# An antibody against a bacteriocin immunity protein, residue by residue

Our target was a bacteriocin immunity protein from Companilactobacillus, with this sequence: MKQADQERVLKAMRSLSEALNKYHGGTQTAQYVEETISELEKCESKAFVGGFEYYIVKAGMLRTSEGVKLNDIEYKRWHELASMKDLGNDLFFGLGL

Our starting binder was an antibody Fv, made of a heavy chain (HC) and a light chain (LC): VH: QVQLQESGPGLVKPSETLSLTCTVSGFPVSGGYWHWVRQAPGKGLEWLGVITQDLITLYNTPFTSRLTISVDTSKNQFSLKLSSVTAADTAVYYCARVNDLAFDHWGQGTLVTVSS VL: EIVLTQSPDFQSVTPKEKVTITCRASQSVSKDLHWYQQKPDQSPKLLIKHANQLQSGIPSRFSGSGSGTDFTLTINSLEAEDAATYYCQQFKAGPLTFGQGTKLEIK

Here is the predicted structure of the unmutated complex.
Amino acid sequence: MKQADQERVLKAMRSLSEALNKYHGGTQTAQYVEETISELEKCESKAFVGGFEYYIVKAGMLRTSEGVKLNDIEYKRWHELASMKDLGNDLFFGLGL
Amino acid sequence: QVQLQESGPGLVKPSETLSLTCTVSGFPVSGGYWHWVRQAPGKGLEWLGVITQDLITLYNTPFTSRLTISVDTSKNQFSLKLSSVTAADTAVYYCARVNDLAFDHWGQGTLVTVSS
Amino acid sequence: EIVLTQSPDFQSVTPKEKVTITCRASQSVSKDLHWYQQKPDQSPKLLIKHANQLQSGIPSRFSGSGSGTDFTLTINSLEAEDAATYYCQQFKAGPLTFGQGTKLEIK
């Protein structure tokens, strides 16, 4: 994953975090997204990809466990972010395949 | 009550594909996080991978080229295919559900032996 | 990859004794650490989640403690049925990993 693609992912994560804190502040889901941004900002290229791949899976598990229902703003940002997992990694297909 | 049960052949020849199915009862497979874990005889537990309710997969690094996990919602099942097996793939295979970030339900396990 | 190292590998114990099993993580897992029991020829069973939360249906003689890198499973007054192998497992980062296991036998 190129450094420019990493910055796109981080920008999308910050956008999602803003929406989650506004509409679902105090949830473990919102907290995990914030913590993951901080962790990924410290990562070199290879560690960034692995960390982002795991984030997509764990964030979904937390959302399901907490019963968080995304509104339209959150849903768009969540979906856009999840679609970025294939930006330089053939191991992940986009959400459509 | 959520129940998981593994099924599939107990004997697989080297270089062939190991194929297992986990049948889920009491919970829709479309709503869960479904994992495969294996245990070689006399050894510890090894996580293989997960499939999410959004059909996103994540595989443990040694298996990324050989492992496929998939879901069949019409049968309420999820499956494992592990290609190009060797004797090192001989193990008891467990399907499991993650809830609240822990493996809260496990199948009974099925032994798969890789032998000529 | 986060490596979990359990201690001891094996322990022979007398009923009614207090038993302590440790799990050390190669890097912080916060409280994303779970404990499982596996009896011979059975699947693993969740005992404790999130370091210290006793799973429903598990006897109160089991408890867990710790955060970060050092965790402990305690069996307070061992029962004969507790003879099993115990595994810690982390959910902090992928890949998901288990400790190597601690086998308890009854003297």

The site lay on the target's helices and mixed nonpolar side chains with charged ones. At the outset, HC Y33 lay against target G60, M61 and T64, HC L58 covered target Y54 and V57, and HC L101 rested on target K58, M61 and L62. The light chain supplied salt bridges, from LC D32 to target K58 and from LC K92 to target E39.

Binder residues always carry HC or LC here, and numbering is sequential along each chain. All structures, and all judgments of stronger, weaker or unchanged binding, were computed rather than measured. In each round, a script made substitutions in the best design so far, which we will call the parent sequence.

## CDR-H1 and the light-chain loops

Round 1 was HC G31->S. This variant's predicted affinity stayed about level with that of the parent sequence, which was retained. The glycine had only grazed target T64, and the serine found no lasting partner. Elsewhere, HC I56 settled against target I56 and HC L58 against target E53, with no evident benefit.

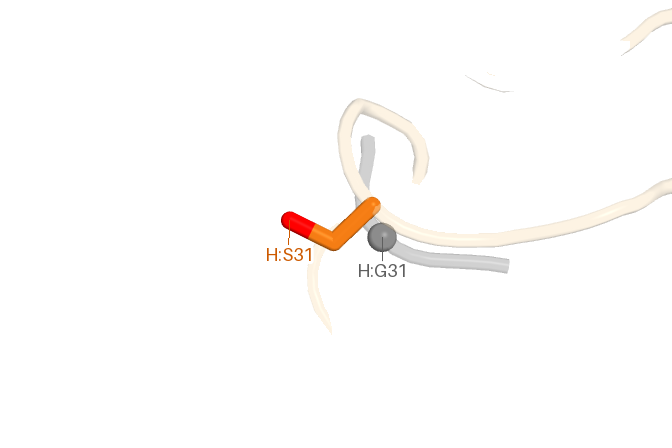
HC G31->S, with the old side chain gray and the new one orange; target residues, blue in the close-ups, were too distant to draw here. In every panel, a dashed line is a polar contact in that particular model; some don't hold up in repeat predictions, and the text doesn't count them.

Round 2 was HC Y33->D + LC A93->S. With this pair, the complex was predicted to be more stable, and the variant became the parent sequence. The aspartate gave up the tyrosine's contacts with target G60, including a hydrogen bond to its backbone, but still lay against target M61 and T64 and kept the hydrogen bond to the threonine. LC 93 merely brushed target Y54 before and after.

The new contacts were next door, in CDR-H2. HC D54 formed a salt bridge with target R63, HC I56 met target I56, and HC T57 made a backbone hydrogen bond to target K85. Perhaps removing the bulky ring let that loop seat better, although neither substitution was tested alone.

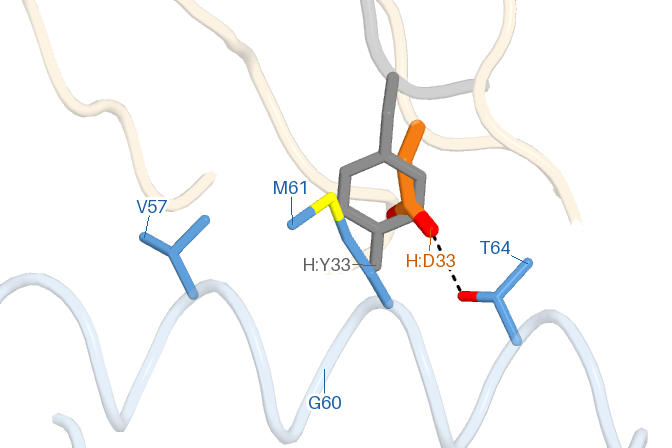
HC Y33->D beside target V57, G60, M61 and T64.

Round 3 was LC D32->G, in CDR-L1. Once it was made, the modelled interaction was weakened, so the parent sequence stood. Glycine has no side chain to offer a lysine, and the salt bridge to target K58 disappeared. LC L96 also came away from target Y54. New heavy-chain contacts with target E53, M61 and H79 did not compensate, which suggested that this lysine needed a polar partner.

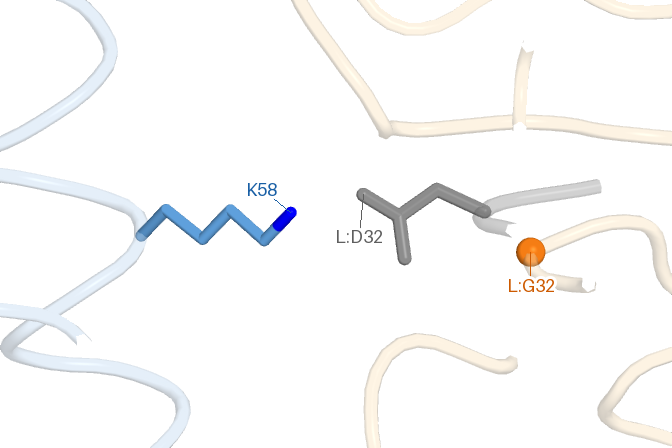
LC D32->G beside target K58.

## The nonpolar patch, from target Y54 to L62

Round 4 brought HC V98->F + HC L101->A, both in CDR-H3. The computed verdict was destabilizing for binding, and the pair was dropped. At HC 98, phenylalanine touched target M61 as valine had. At HC 101, alanine was too short to keep the leucine's hold on target K58 and L62. Around target Y54, LC F91 and LC K92 gained contacts while LC L96 lost its own. Shortening the leucine was the natural suspect, but the larger ring may have contributed too.

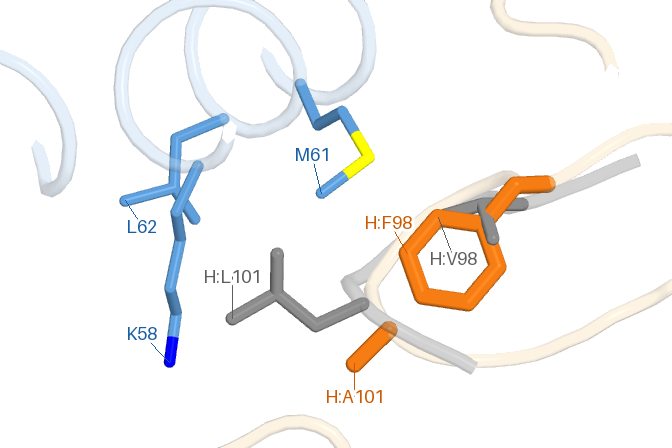
HC V98->F + HC L101->A with target K58, M61 and L62.

Round 5 was HC L58->I + LC S93->N. The variant's predicted affinity sank below that of the parent sequence, and it was set aside. The isoleucine kept the leucine's contacts with target Y54 and V57 and reached target E53 and K85 as well. The asparagine skimmed target Y54, as serine had, and also target Y55, while LC K92 gained a backbone hydrogen bond to target K58. These added contacts did not explain the decline.

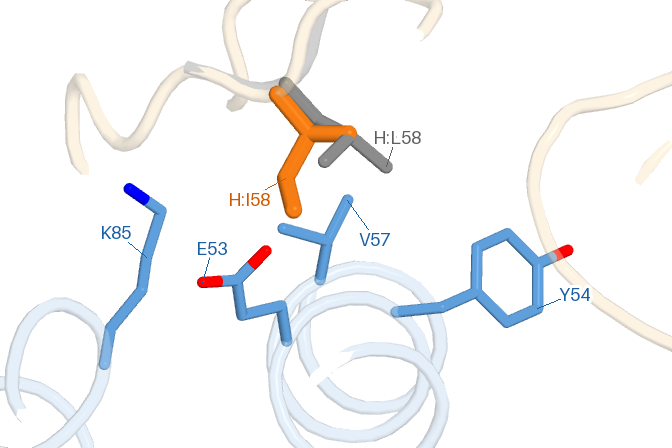
HC L58->I among target E53, Y54, V57 and K85.

## Around target R63 and S65

Round 6 was HC D54->N + LC G94->I. A binder carrying both was expected to form a far less stable complex, so neither was kept. The aspartate had held a salt bridge to target R63 and a hydrogen bond to target W78. Asparagine, similar in shape but uncharged, made only glancing contact there.

In CDR-L3, the isoleucine pressed on target Y54, which glycine had scarcely reached, and LC L96 lost that tyrosine. HC V98 also left target M61, and HC L101 left target K58. The missing charge, the added bulk or both could have been responsible.

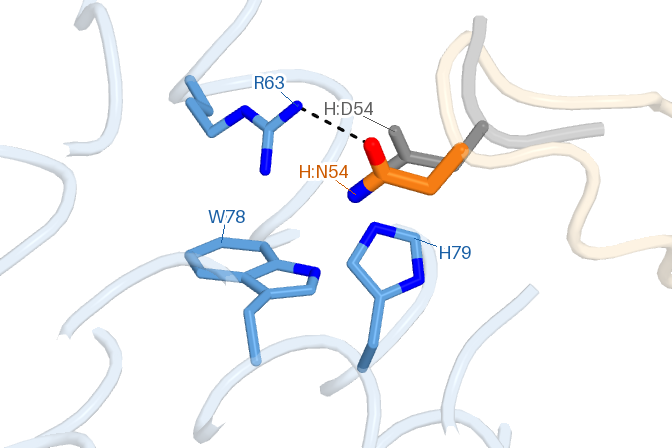
HC D54->N near target R63, W78 and H79.

Round 7 was HC Q53->E. With this substitution in place, the predicted interaction was roughly preserved, and the parent sequence did not change. The glutamine's hydrogen bond to target T64 gave way to a salt bridge from the glutamate to target R63. It looked like an even trade, perhaps because that arginine already had HC D54 as a partner.

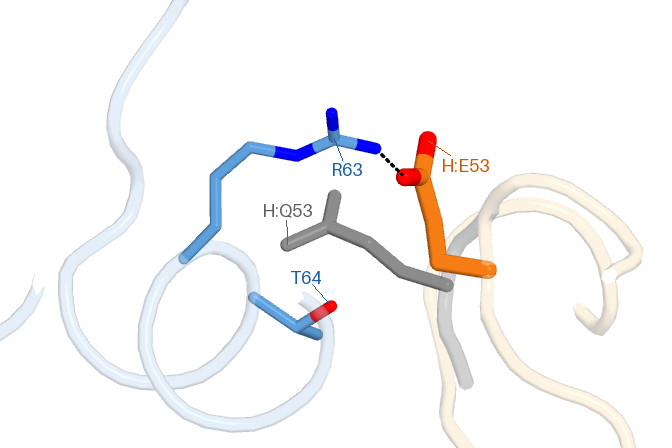
HC Q53->E with target R63 and T64.

Round 8 brought HC D100->R + LC D32->Q. The computed verdict was about neutral for binding, and the pair was not adopted. HC 100 made a backbone hydrogen bond to target S65, and this survived the reversal of side-chain charge. At LC 32, glutamine replaced the salt bridge to target K58 with a hydrogen bond. Set beside the glycine of round 3, this suggested that a neutral polar partner could serve that lysine.

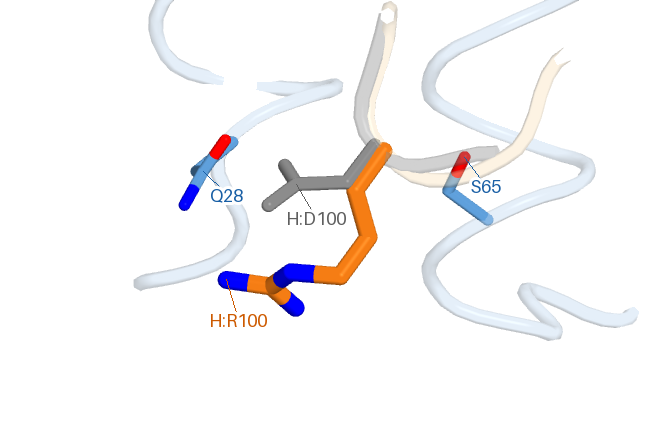
HC D100->R near target Q28 and S65.

Round 9 was HC D100->N + LC S93->I. The variant's expected affinity stayed close to that of the parent sequence, which again carried on. The backbone hydrogen bond to target S65 persisted, and isoleucine at LC 93 touched target Y54 as faintly as serine had. Neither side chain seemed to be doing much at the interface.

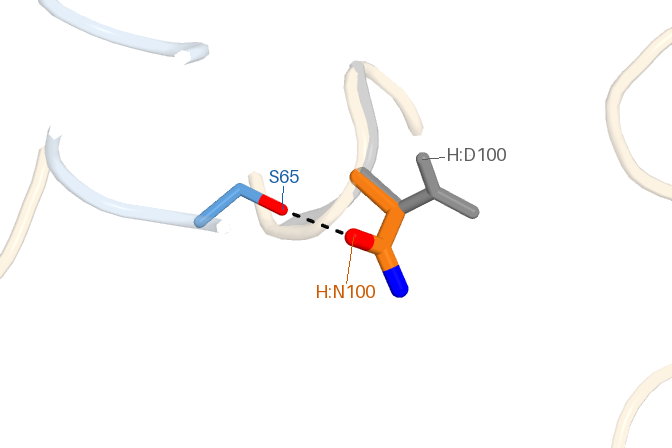
HC D100->N beside target S65.

Round 10 was HC D54->G + HC L101->G. With both glycines, the complex was predicted to be far less stable, and the variant was discarded. In the parent sequence, the aspartate had engaged target R63 and W78, and the leucine target K58 and L62. Without them, the antibody could not be placed on the target with any certainty, so we had no new contacts to read. It had plausibly lost a charged anchor and a nonpolar one together, and glycine may also have loosened both loops.

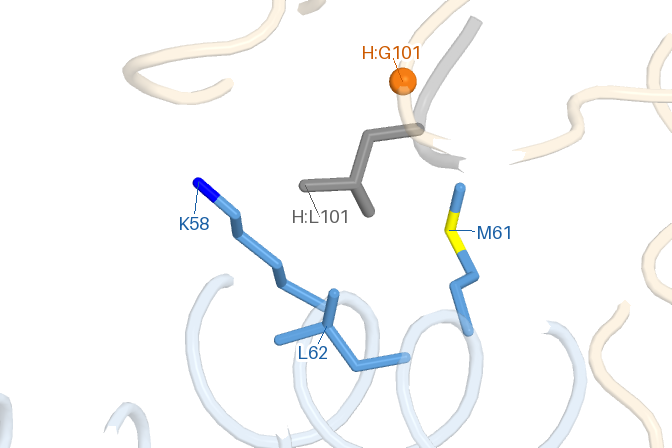
HC L101->G with target K58, M61 and L62.

## Target K85, S65 and K58

Round 11 was HC I56->E, in CDR-H2. Once it was made, the modelled interaction was strengthened, and this became the parent sequence. The isoleucine had leaned on target I56 and K85, offering nothing to the lysine's charge. Glutamate kept the contact with target I56 and formed a salt bridge to target K85, while HC V50 came into contact with target V57.

Here we had a single substitution, so the credit was clear. The likely reason was that glutamate suited both neighbours, with a short hydrocarbon stem for the isoleucine and a carboxylate for the lysine.

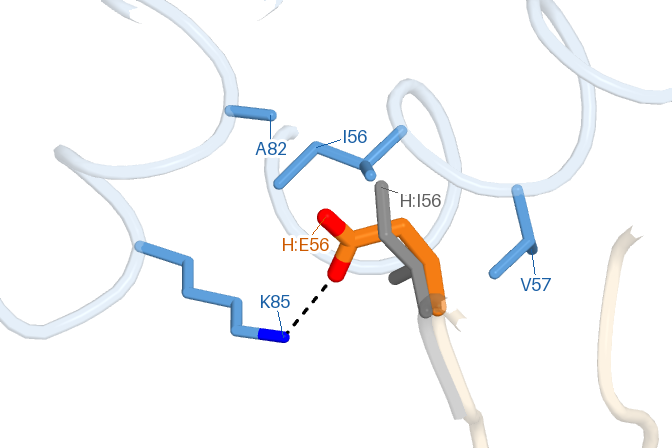
HC I56->E among target I56, V57, A82 and K85.

Round 12 brought HC D100->L. It was computed to be destabilizing for binding and was not kept. The leucine preserved the backbone hydrogen bond to target S65 and added packing against that serine. In CDR-H2, however, HC V50 and HC T52 lost target V57, and HC Q53 lost its hydrogen bond to target T64. Arginine and asparagine had been tolerated at HC 100 in earlier pairs, so perhaps a greasy side chain made its local contact at the expense of the wider fit.

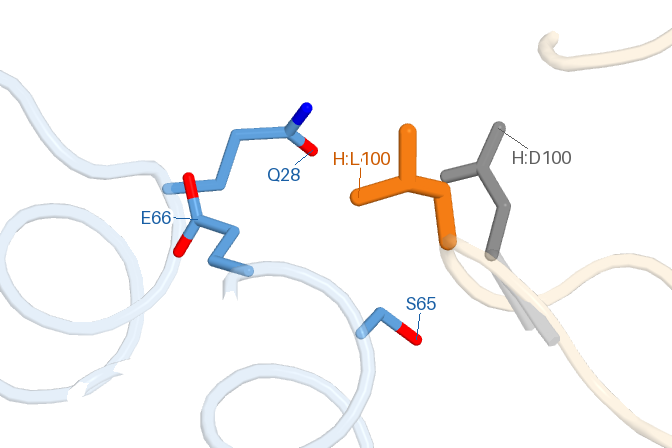
HC D100->L near target Q28, S65 and E66.

Round 13 was HC S30->G + LC F91->H. The variant's predicted affinity rose above that of the parent sequence, and both substitutions were carried forward. HC 30 had no lasting contact in either form. At LC 91, histidine kept the backbone hydrogen bonds to target Y54 and K58 and added a side-chain hydrogen bond to that lysine. The phenylalanine's contact with target M61 went, but HC L101 picked up the methionine. A ring able to hydrogen-bond was the more visible explanation, though an indirect effect of the glycine remained possible.

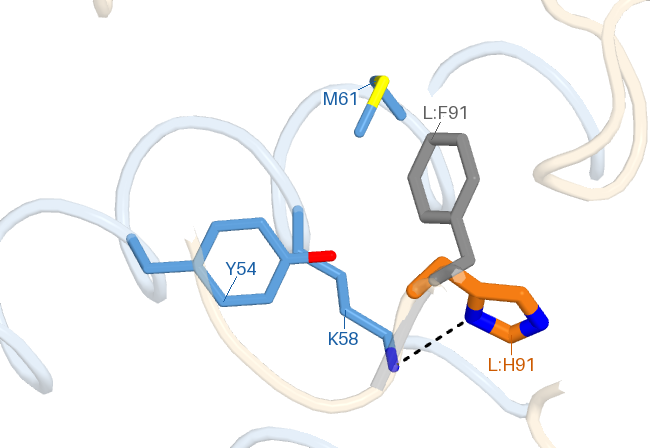
LC F91->H with target Y54, K58 and M61.

Round 14 was HC E56->I + LC H91->F, restoring two starting residues. With these back, the complex was expected to be less stable, and the parent sequence stood. The salt bridge to target K85 and the histidine's side-chain bond to target K58 were lost, as were the contacts of HC V50 with target V57 and HC L101 with target M61. The old nonpolar contacts returned, along with the HC T57 backbone bond to target K85, but did not make up the difference. Since HC G30 was still present, the glycine alone could not sustain the advantage.

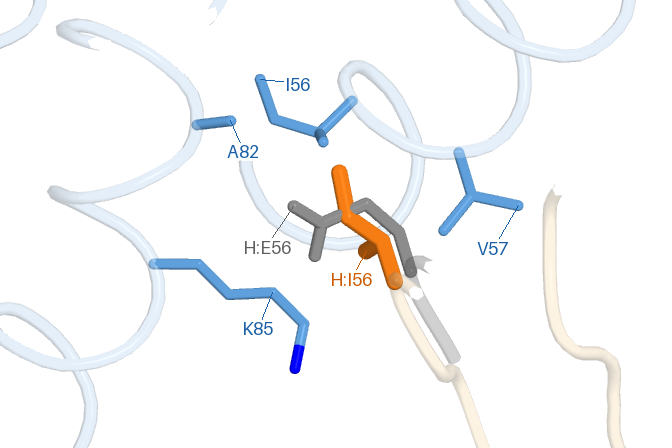
HC E56->I among target I56, V57, A82 and K85.

## The CDR-H2 tip and CDR-L3

Round 15 was HC D54->G + LC G94->R. Once these were made, the predicted interaction was severely undermined, and the pair was rejected. In this parent sequence, HC D54 bridged to target R63, hydrogen-bonded to target W78 and lay against target H79. Glycine did none of that, and CDR-H2 also lost packing on target I56 and V57. The arginine, where glycine had hardly touched the target, gained a salt bridge to target E53 and rested on target Y54. Either those gains were too small, or the bulk was itself a burden.

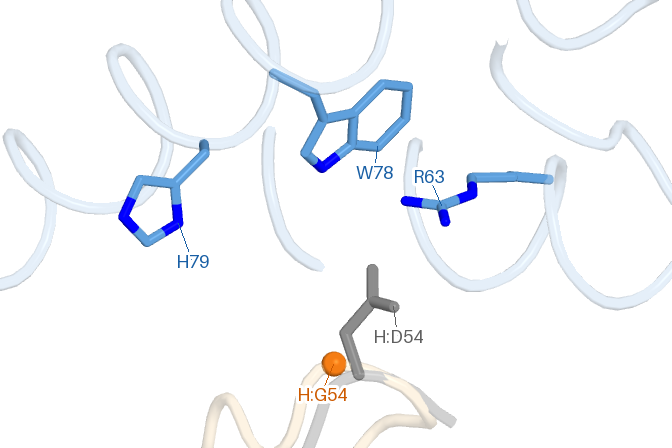
HC D54->G with target R63, W78 and H79.

Round 16 brought HC D54->T + LC S93->R. The computed verdict was destabilizing, leaving the parent sequence in place. Threonine, uncharged and branched near the backbone, kept only a faint touch on target R63 and lost target W78 and H79. Arginine at LC 93 remained as marginal to target Y54 as serine had been. The contacts therefore pointed toward the missing aspartate, without isolating it.

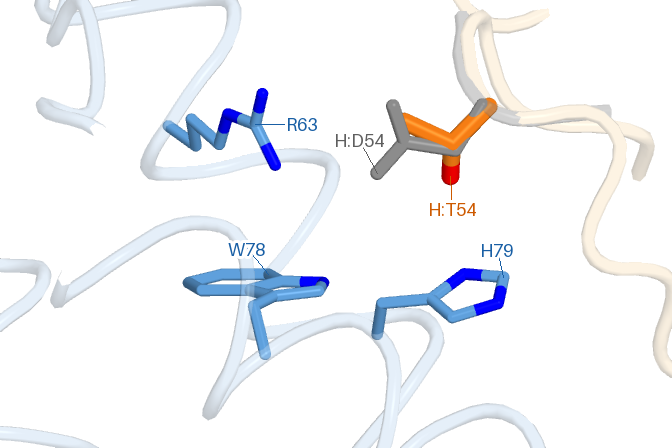
HC D54->T near target R63, W78 and H79.

Round 17 was HC D54->Y + LC G94->A. This variant's modelled affinity fell below that of the parent sequence, and it was not taken up. The tyrosine lay against target G60 and R63 and hydrogen-bonded to the arginine, but the salt bridge and the contacts with target W78 and H79 were gone. The alanine made firmer contact with target Y54 than glycine had. As in the previous two rounds, HC T57 regained its backbone bond to target K85. Apparently none of this replaced a well-placed carboxylate, although the alanine might have carried its own cost.

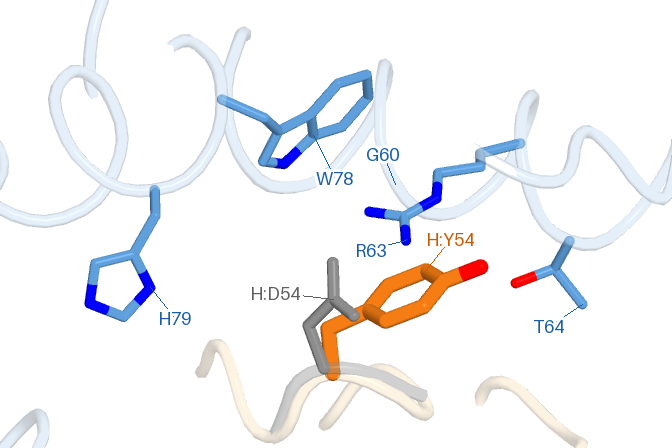
HC D54->Y among target G60, R63, T64, W78 and H79.

## The interface as a whole

The best design was the one from round 13, predicted to bind far better than the start. It carried HC S30->G + HC Y33->D + HC I56->E + LC F91->H + LC A93->S, and its interface was modelled with confidence.

Its sequence was: VH: QVQLQESGPGLVKPSETLSLTCTVSGFPVGGGDWHWVRQAPGKGLEWLGVITQDLETLYNTPFTSRLTISVDTSKNQFSLKLSSVTAADTAVYYCARVNDLAFDHWGQGTLVTVSS VL: EIVLTQSPDFQSVTPKEKVTITCRASQSVSKDLHWYQQKPDQSPKLLIKHANQLQSGIPSRFSGSGSGTDFTLTINSLEAEDAATYYCQQHKSGPLTFGQGTKLEIK

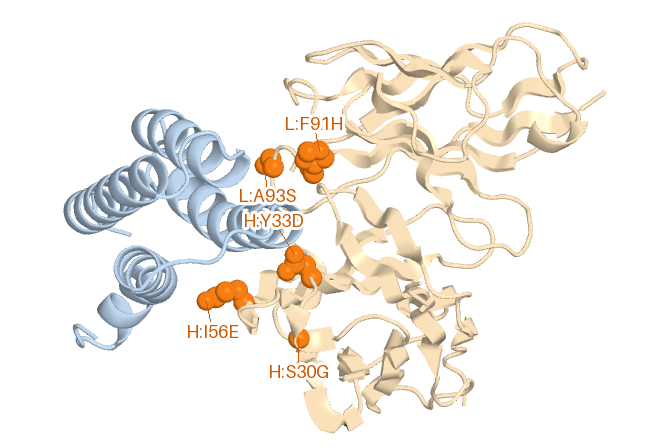
The whole final complex, with the target pale blue, the binder pale orange and the side chains that differ from the start as orange spheres.

So what did this target want? The predictions favored acidic side chains facing its basic ones: HC D54 for target R63, and HC E56 for target K85. At target K58 they favored polar partners, LC D32 and LC H91, with glutamine apparently tolerable at LC 32. The small, polar HC D33 and its neighbour HC Q53 served target T64, while LC K92 paired with target E39. Between these sat nonpolar packing: HC V98 and HC L101 around target M61, HC V50 and HC L58 on target V57, and HC L58 and LC L96 on target Y54.

The predictions disfavored glycine at LC 32 and leucine at HC 100. They also went against every variant that replaced HC D54 or HC L58, shortened HC L101 or enlarged LC G94, although those changes only ever came in pairs. Extra contacts alone were a poor guide. What the predictions favored was giving the target's charged side chains suitable partners while leaving the nonpolar packing intact.